A proline in a loop of the target, an acyl-ACP thioesterase from Mycobacteriales, offers its nonpolar ring to the starting design, a 94-residue helical minibinder. An arginine sits next to it, and the site continues across several strands. Nothing here is measured: the structures are predicted, and every binding outcome is inferred from them.

Target: MGVEVKVELRWADMDAYRHVNNVAMFRLIEEARIRFLADKLMGVESGRITMFVAHQEIDYVQPLLYSHEPARVIMRATRIGTAGFGIGYEIIGADGAVAAIAETSMVVVDDDGRPAQIPEHLRAVLDGLQGEPVPFRRRRAEAAVTP

Starting binder: SKLREWERKYLNRAINNLEKASRKGVSPKERAENLKEAAEWIEFVFEQSGFEEDEEAEEELYEMIEEKYSGETAENIKRFVREFLREFRERKRQ

The predicted pose of the binder on its target:
Amino acid sequence: MGVEVKVELRWADMDAYRHVNNVAMFRLIEEARIRFLADKLMGVESGRITMFVAHQEIDYVQPLLYSHEPARVIMRATRIGTAGFGIGYEIIGADGAVAAIAETSMVVVDDDGRPAQIPEHLRAVLDGLQGEPVPFRRRRAEAAVTP
Amino acid sequence: SKLREWERKYLNRAINNLEKASRKGVSPKERAENLKEAAEWIEFVFEQSGFEEDEEAEEELYEMIEEKYSGETAENIKRFVREFLREFRERKRQ
């Protein structure tokens, strides 16, 4: 089971058709991740944890329409390793439907940008949020079978 | 191909670290730091992409090494990778 963060939609997020544009979907993901981590790591913020995004992947399932109700971003930790971890996301619109699924691969680093062990307090947070990897659709290599 | 561009980016860092660790005259400290960093990048990529038991991903990593290096250097780097992945897989199975 993941954690839910509600992220307000902005007019600047919209395209001409009142759909949240593809770039803004990553804004929703980033905001949810930052709010969650800030909330969960509050008592240990005197010791900074440096990390960066190594990779992100998203499948756009259906358009996310503008609404005065915030989008719901459901997050879980995936593939927790020594220095790296994944965060899986579902973005749910006001209609209750999944608009997108995504995953962010994070790496904890030292001051020189080299991988470093996930600190125990962050590991405890991630362990408590562990869930299934994101089920992305994988495109098979195409064999050209054309009439 | 199993390895996408983002995996290749970090695996190339590991390969560069392993070459640095293999140089004559490298200090014991620099050698240890490079080997540790290489192992951490390989582990990061293989864990995050689910390649723990993936022989095709491992073979592609060897191909990357051979694209950049040849001779004894390439063989030493591949030997390290083979030993590391064997130990990594043993840890994951237990």

## Round 1: Ser1

The binder's Ser1, a loop residue with no lasting target contact, is mutated to Gly. Against the running best, here the starting design, the mutation likely ties on binding. Gly1 makes no lasting contact either and is not kept.

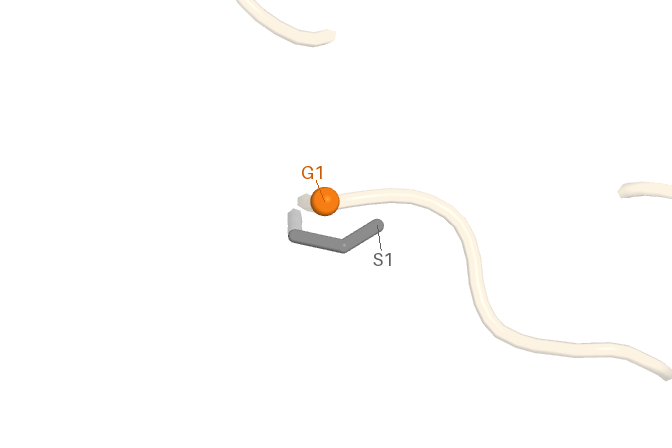
Ser1 to Gly, with the old side chain gray and the new orange; target residues, blue in close-ups, are too distant to appear. Each close-up shows one of several predicted models, with close polar atoms joined by dashes; the description keeps to bonds found in a majority of the models.

## Round 2: Trp41 and Glu47

In helix 2, Trp41 to Tyr is paired with Glu47 to Trp. Trp41 rests on target Val107 and Pro115, while Glu47 grazes target Arg79, Gly81 and Thr82. Incorporating both is predicted to reduce affinity sharply. The variant cannot be placed reliably on the target, and either mutation could be responsible.

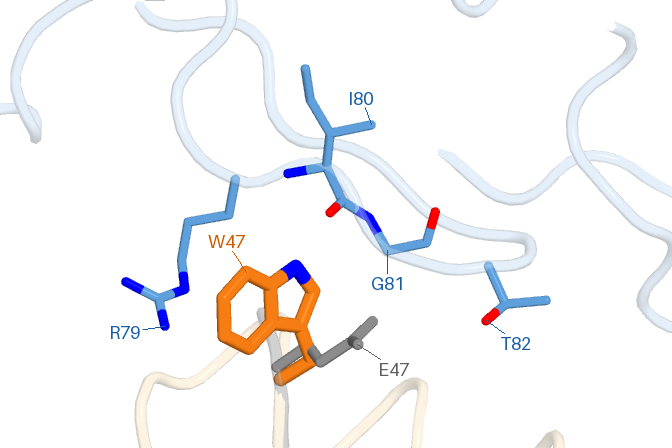
Glu47 to Trp, with target Arg79, Ile80, Gly81 and Thr82.

## Round 3: Trp41 and Gln48

Trp41 to Phe changes the ring on target Val107 and Pro115. Gln48 to Met replaces a residue that hydrogen-bonds to the target's Arg79 backbone and lies against its Phe85. With both, the binder likely ranks far below the running best. No dependable pose emerges. The two setbacks so far share the loss of Trp41, suggesting that its large ring matters.

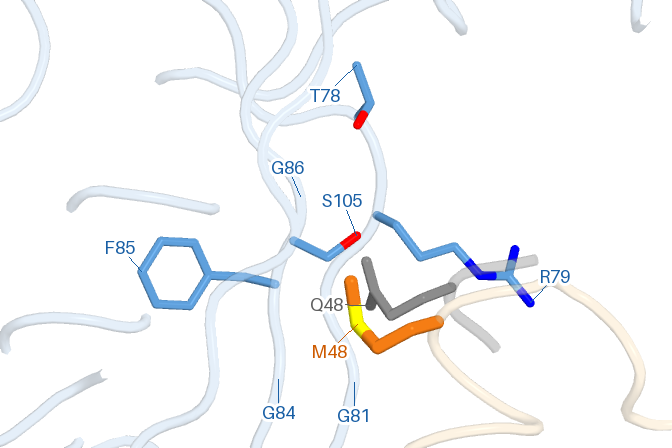
Gln48 to Met, with target Arg79, Gly84, Phe85 and their neighbors.

## Round 4: Glu37

Glu37 to Lys reverses the charge of a helix 2 residue that touches target Pro115 and forms a salt bridge with target Arg114. Against the running best, it likely loses on binding. Lys37 contacts only Arg114, probably an unfavorable meeting of two positive charges.

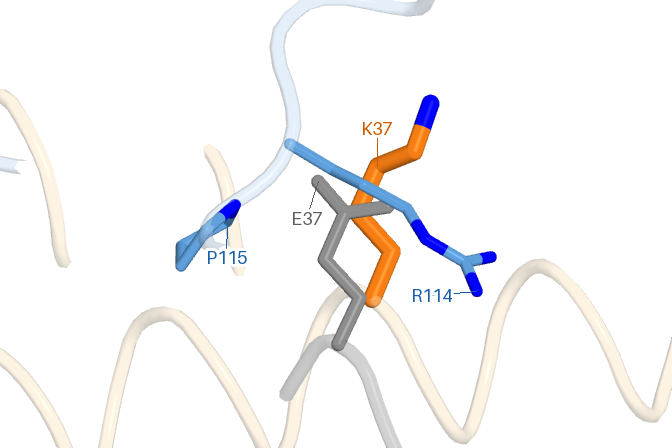
Glu37 to Lys, with target Arg114 and Pro115.

## Round 5: Glu43

Glu43 to Leu alters a helix 2 residue that only brushes target Thr82. The mutation is expected to boost affinity, and the variant becomes the running best.

Leu43 settles against Thr82, whose methyl group plausibly suits a nonpolar neighbor. The binder's Glu47 now touches target Gly81 and hydrogen-bonds to Thr82, and its Gln48 reaches target Gly84. These gains appear to outweigh a lost hydrogen bond between binder Trp6 and target His55.

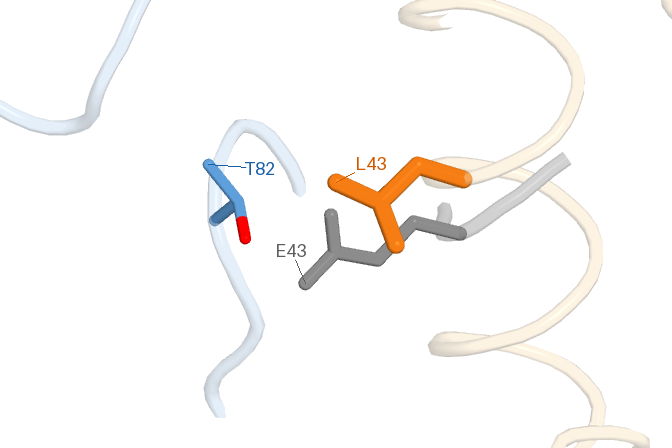
Glu43 to Leu, with target Thr82.

## Round 6: Trp6 and Glu40

Trp6 to Lys, in helix 1, accompanies Glu40 to Asp, in helix 2. The old residues lie against target His55 and Pro115, respectively. With these mutations, the binder likely ranks far below the running best. Its placement becomes uncertain. Losing the aromatic face against His55 is a plausible cause, though Asp40 may contribute.

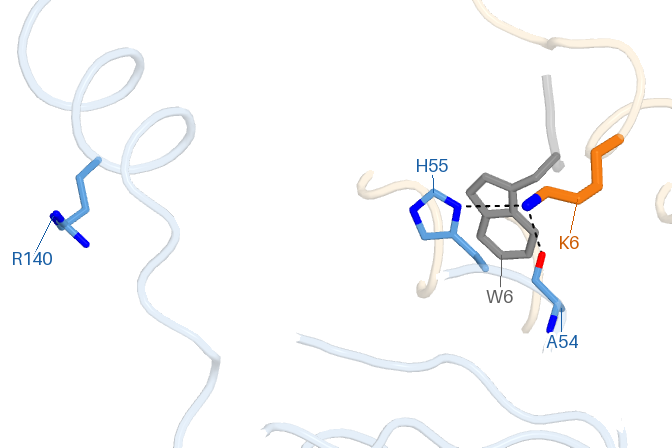
Trp6 to Lys, with target Ala54, His55 and Arg140.

## Round 7: Glu47

Glu47 to Lys replaces a residue that touches target Gly81 and hydrogen-bonds to both the backbone and side chain of target Thr82. Against the running best, it likely loses heavily on binding. No reliable complex is predicted, perhaps because lysine's ammonium group cannot accept hydrogen bonds from this loop as a carboxylate can.

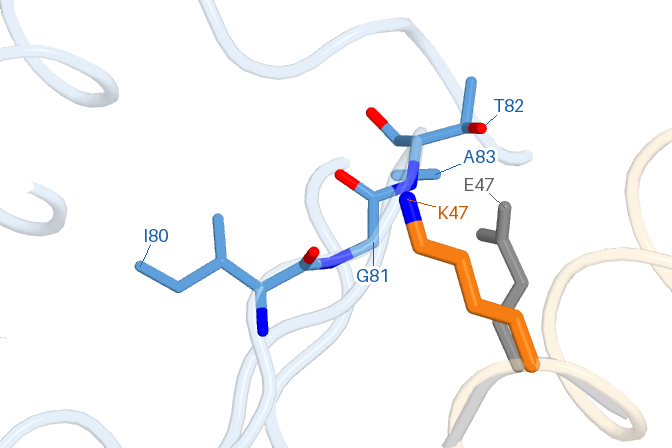
Glu47 to Lys, overlaid on the earlier design's pose, with target Ile80 through Ala83.

## Round 8: Ala38 and Gln48

Ala38 to Gly and Gln48 to Met both fall in helix 2. Ala38 has no persistent target contact, and Gln48 meets target Gly84 and Phe85. Incorporating the pair is predicted to raise affinity, and both are carried forward.

Met48 keeps those contacts and adds target Arg79, while Gly38 remains out of contact. A flexible, nonpolar chain may fit this strand surface well, although neither mutation is tested alone. Since Met48 is tolerated here, Phe41 becomes the likelier liability in round 3.

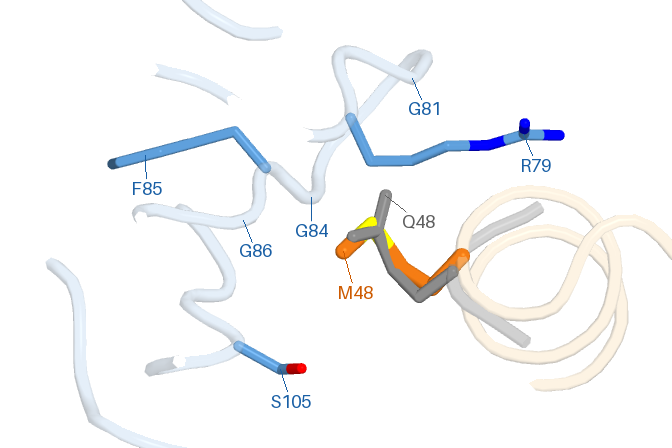
Gln48 to Met, with target residues including Arg79, Gly84 and Phe85.

## Round 9: Trp41 and Met48

Trp41 to Leu removes the ring on target Pro115, and Met48 to Tyr enlarges the residue on target Arg79, Gly84 and Phe85. With both, the binder likely ranks far below the running best. It has no trustworthy pose. Leucine may cover too little surface, or tyrosine may be too bulky.

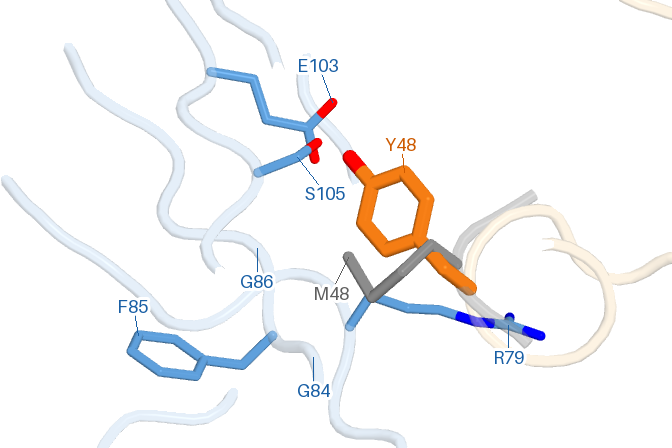
Met48 to Tyr, overlaid on the earlier design's pose, near target Arg79, Gly84 and Phe85.

## Round 10: Trp41 and Met48 again

Trp41 to Val and Met48 to Leu put branched side chains at the same two contact points. Against the running best, the pair likely loses on binding by a wide margin. The pose is again unresolved, suggesting that nonpolar character alone is insufficient at one or both positions.

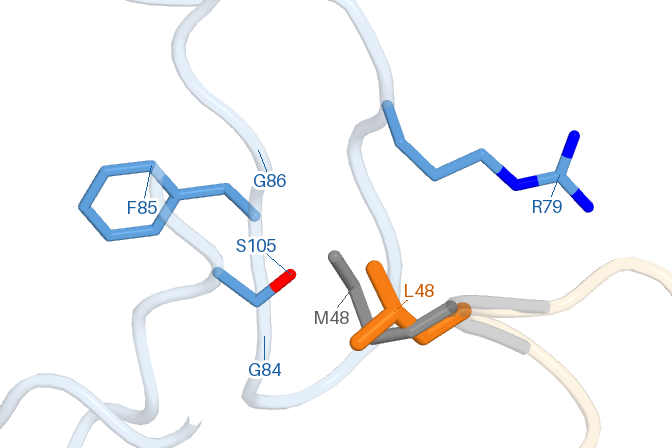
Met48 to Leu, overlaid on the earlier design's pose, near target Arg79, Gly84 and Phe85.

## Round 11: Tyr10 and Glu33

Tyr10 to Arg comes with Glu33 to Leu. Tyr10, in helix 1, covers target Phe52 and Ala54, while Glu33, in helix 2, skims target Arg114. Together the mutations are expected to reduce affinity greatly.

Arg10 still meets Ala54 and hydrogen-bonds to its backbone, but loses Phe52. Leu33 has no stable contact, and binder Trp41 regains target Val107. The lost aromatic pairing is a likely cost, though it is not isolated.

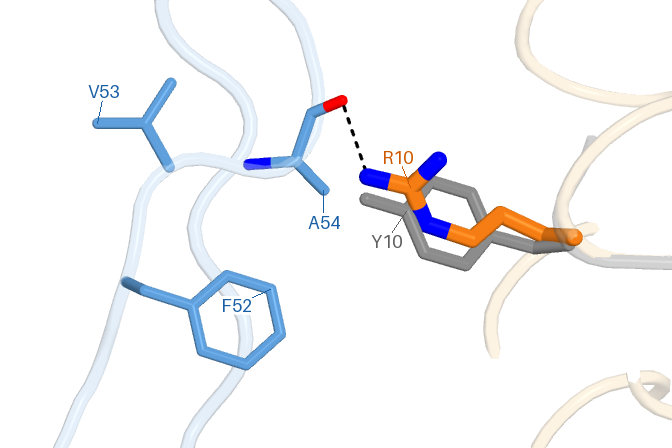
Tyr10 to Arg, with target Phe52, Val53 and Ala54.

## Round 12: Glu37

Glu37 to Gly removes the side chain that forms a salt bridge with target Arg114. With it gone, the binder likely ranks alongside the running best, which stays unchanged. Gly37 hardly reaches Arg114. The bridge thus seems to add little, and the penalty for Lys37 more probably reflects repulsion or crowding.

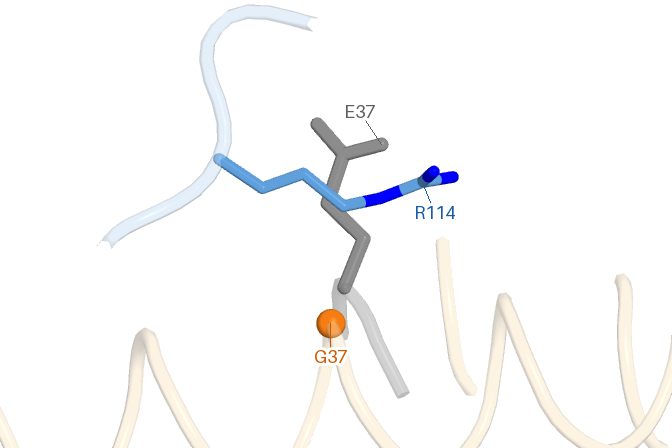
Glu37 to Gly, with target Arg114.

## Round 13: Glu37 and Glu40

Glu37 to Gly now joins Glu40 to Gly, removing side chains that meet target Arg114 and Pro115, respectively. Against the running best, the pair likely wins on binding, and both are kept.

The glycines touch that loop only lightly, and binder Trp41 gains contact with target Val107. Given the tie for Gly37 alone, the benefit seems to come from Gly40 or the combination, perhaps by letting the helix seat more closely.

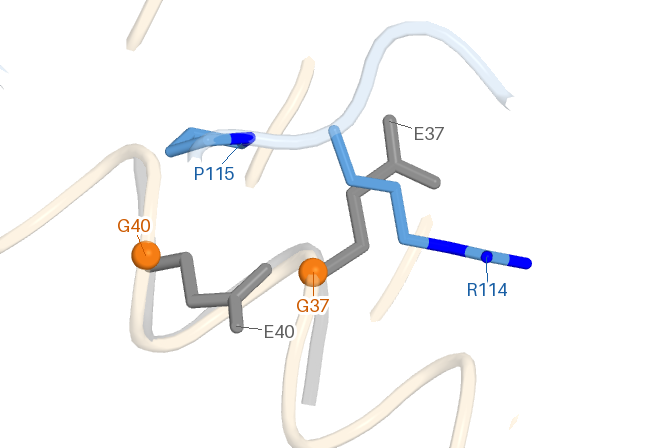
Glu37 to Gly and Glu40 to Gly, with target Arg114 and Pro115.

## Round 14: Glu33 and Glu47

Glu33 to His is combined with Glu47 to Tyr. Glu33 grazes target Arg114, while Glu47 lies on target Gly81 and Thr82 and hydrogen-bonds to Thr82 and Arg79. Incorporating both is predicted to lower affinity steeply.

His33 contacts target Asp112 and hydrogen-bonds to Arg114. Tyr47 keeps the backbone bond to Arg79 and adds a bond to the target's Ile80 backbone, but both it and binder Leu43 lose Thr82. Binder Trp41 also loses target Phe52. The new bonds apparently cannot offset these losses.

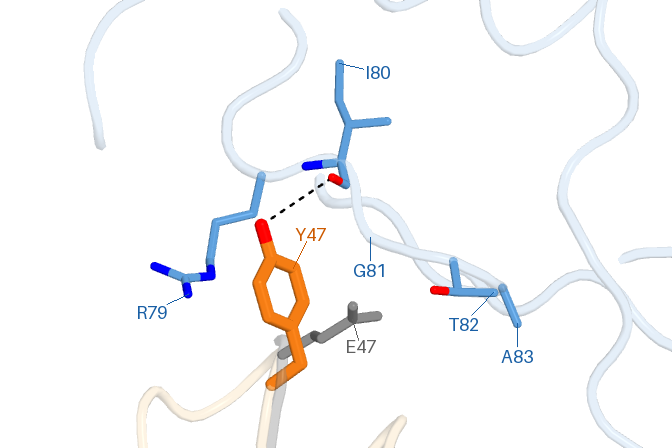
Glu47 to Tyr, with target Arg79 through Ala83.

## Round 15: Arg4

Arg4 to Lys changes a loop residue that forms a salt bridge with target Glu57. With this mutation, the binder likely ranks level with the running best, and Arg4 stays. Lys4 preserves the bridge, which may explain the tie, and also meets the like-charged target Arg140.

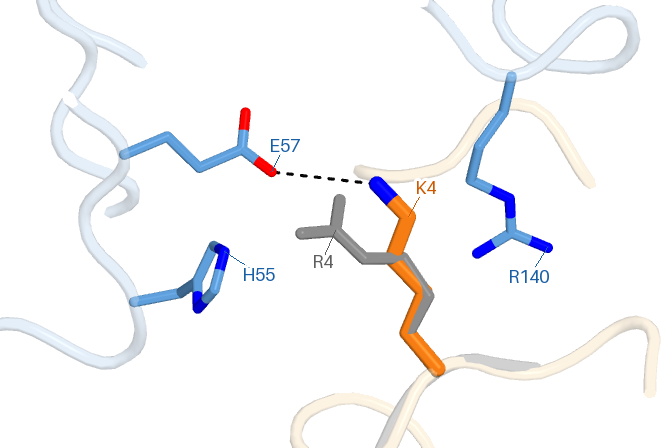
Arg4 to Lys, with target His55, Glu57 and Arg140.

## Round 16: Gly37 and Glu52

Gly37 to Tyr accompanies Glu52 to Asp. Gly37 brushes target Arg114 and Pro115, and Glu52, in a binder loop, just reaches target Arg79. Against the running best, the pair likely loses on binding.

Tyr37 leans on Arg114 and hydrogen-bonds to target Asp110, and binder Met48 gains a backbone bond to Arg79. However, Asp52 has no lasting contact, and binder Trp41 loses target Phe52. The added bulk may shift the helix, but Asp52 could also matter.

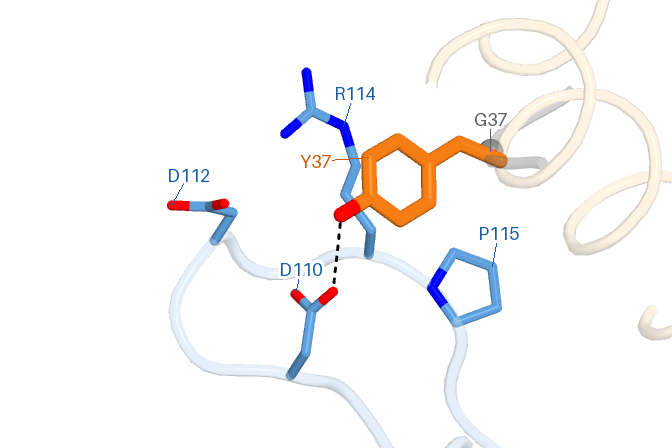
Gly37 to Tyr, with target Asp110, Asp112, Arg114 and Pro115.

## Round 17: Glu33

Glu33 to Tyr enlarges a residue in marginal contact with target Arg114. The mutation is expected to leave affinity about the same and is not retained. Tyr33 touches and hydrogen-bonds to target Asp112 and Arg114, so the contacts do not explain the tie.

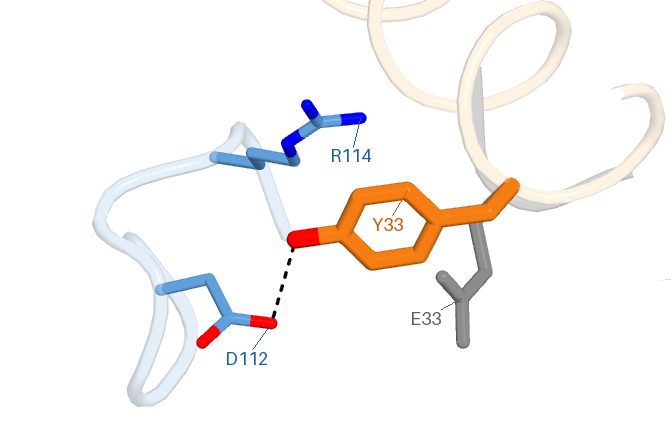
Glu33 to Tyr, with target Asp112 and Arg114.

## Round 18: Lys2 and Thr73

Lys2 to Arg, in a loop, and Thr73 to Val, in helix 4, change binder residues without persistent target contacts. With both, the binder likely ranks alongside the running best, which stands. Neither new residue engages the target, consistent with the tie.

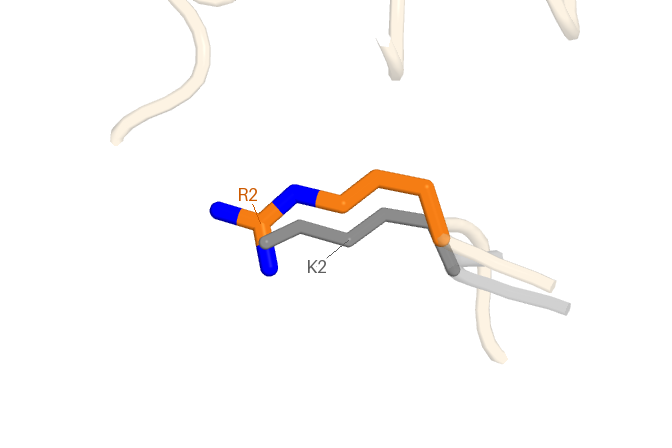
Lys2 to Arg, with no target residue near enough to draw.

## What the predictions favor

The best design overall comes from round 13 and carries Glu37 to Gly, Ala38 to Gly, Glu40 to Gly, Glu43 to Leu and Gln48 to Met. It is predicted to bind far better than the start, with a confidently modelled interface.

Final binder: SKLREWERKYLNRAINNLEKASRKGVSPKERAENLKGGAGWILFVFEMSGFEEDEEAEEELYEMIEEKYSGETAENIKRFVREFLREFRERKRQ

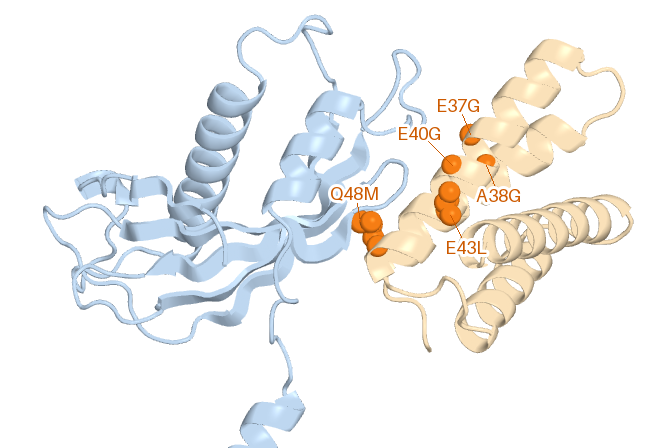
The final complex, with the target pale blue, the binder pale orange and side chains that differ from the start as orange spheres.

The predictions favor an aromatic core on the binder: Trp6 on target His55, Tyr10 on target Phe52 and Ala54, and Trp41 on target Phe52, Val107 and Pro115. Every replacement of these ranks far lower, though always alongside a second mutation. Binder Phe44, never varied, covers target Ala54, Gly84 and Val107.

Along the target stretch from Arg79 to Phe85, the favored binder residues are nonpolar Leu43, hydrogen-bond-accepting Glu47 and flexible Met48, the last adopted together with Gly38. Facing target Arg114 and Pro115, glycines at binder positions 37 and 40 are favored as a pair. Either Arg or Lys at position 4 serves target Glu57.

The predictions argue against shrinking the core aromatics, replacing Glu47, or putting positive charge, and possibly bulk, at position 37. Extra hydrogen bonds from position 33 bring no predicted gain.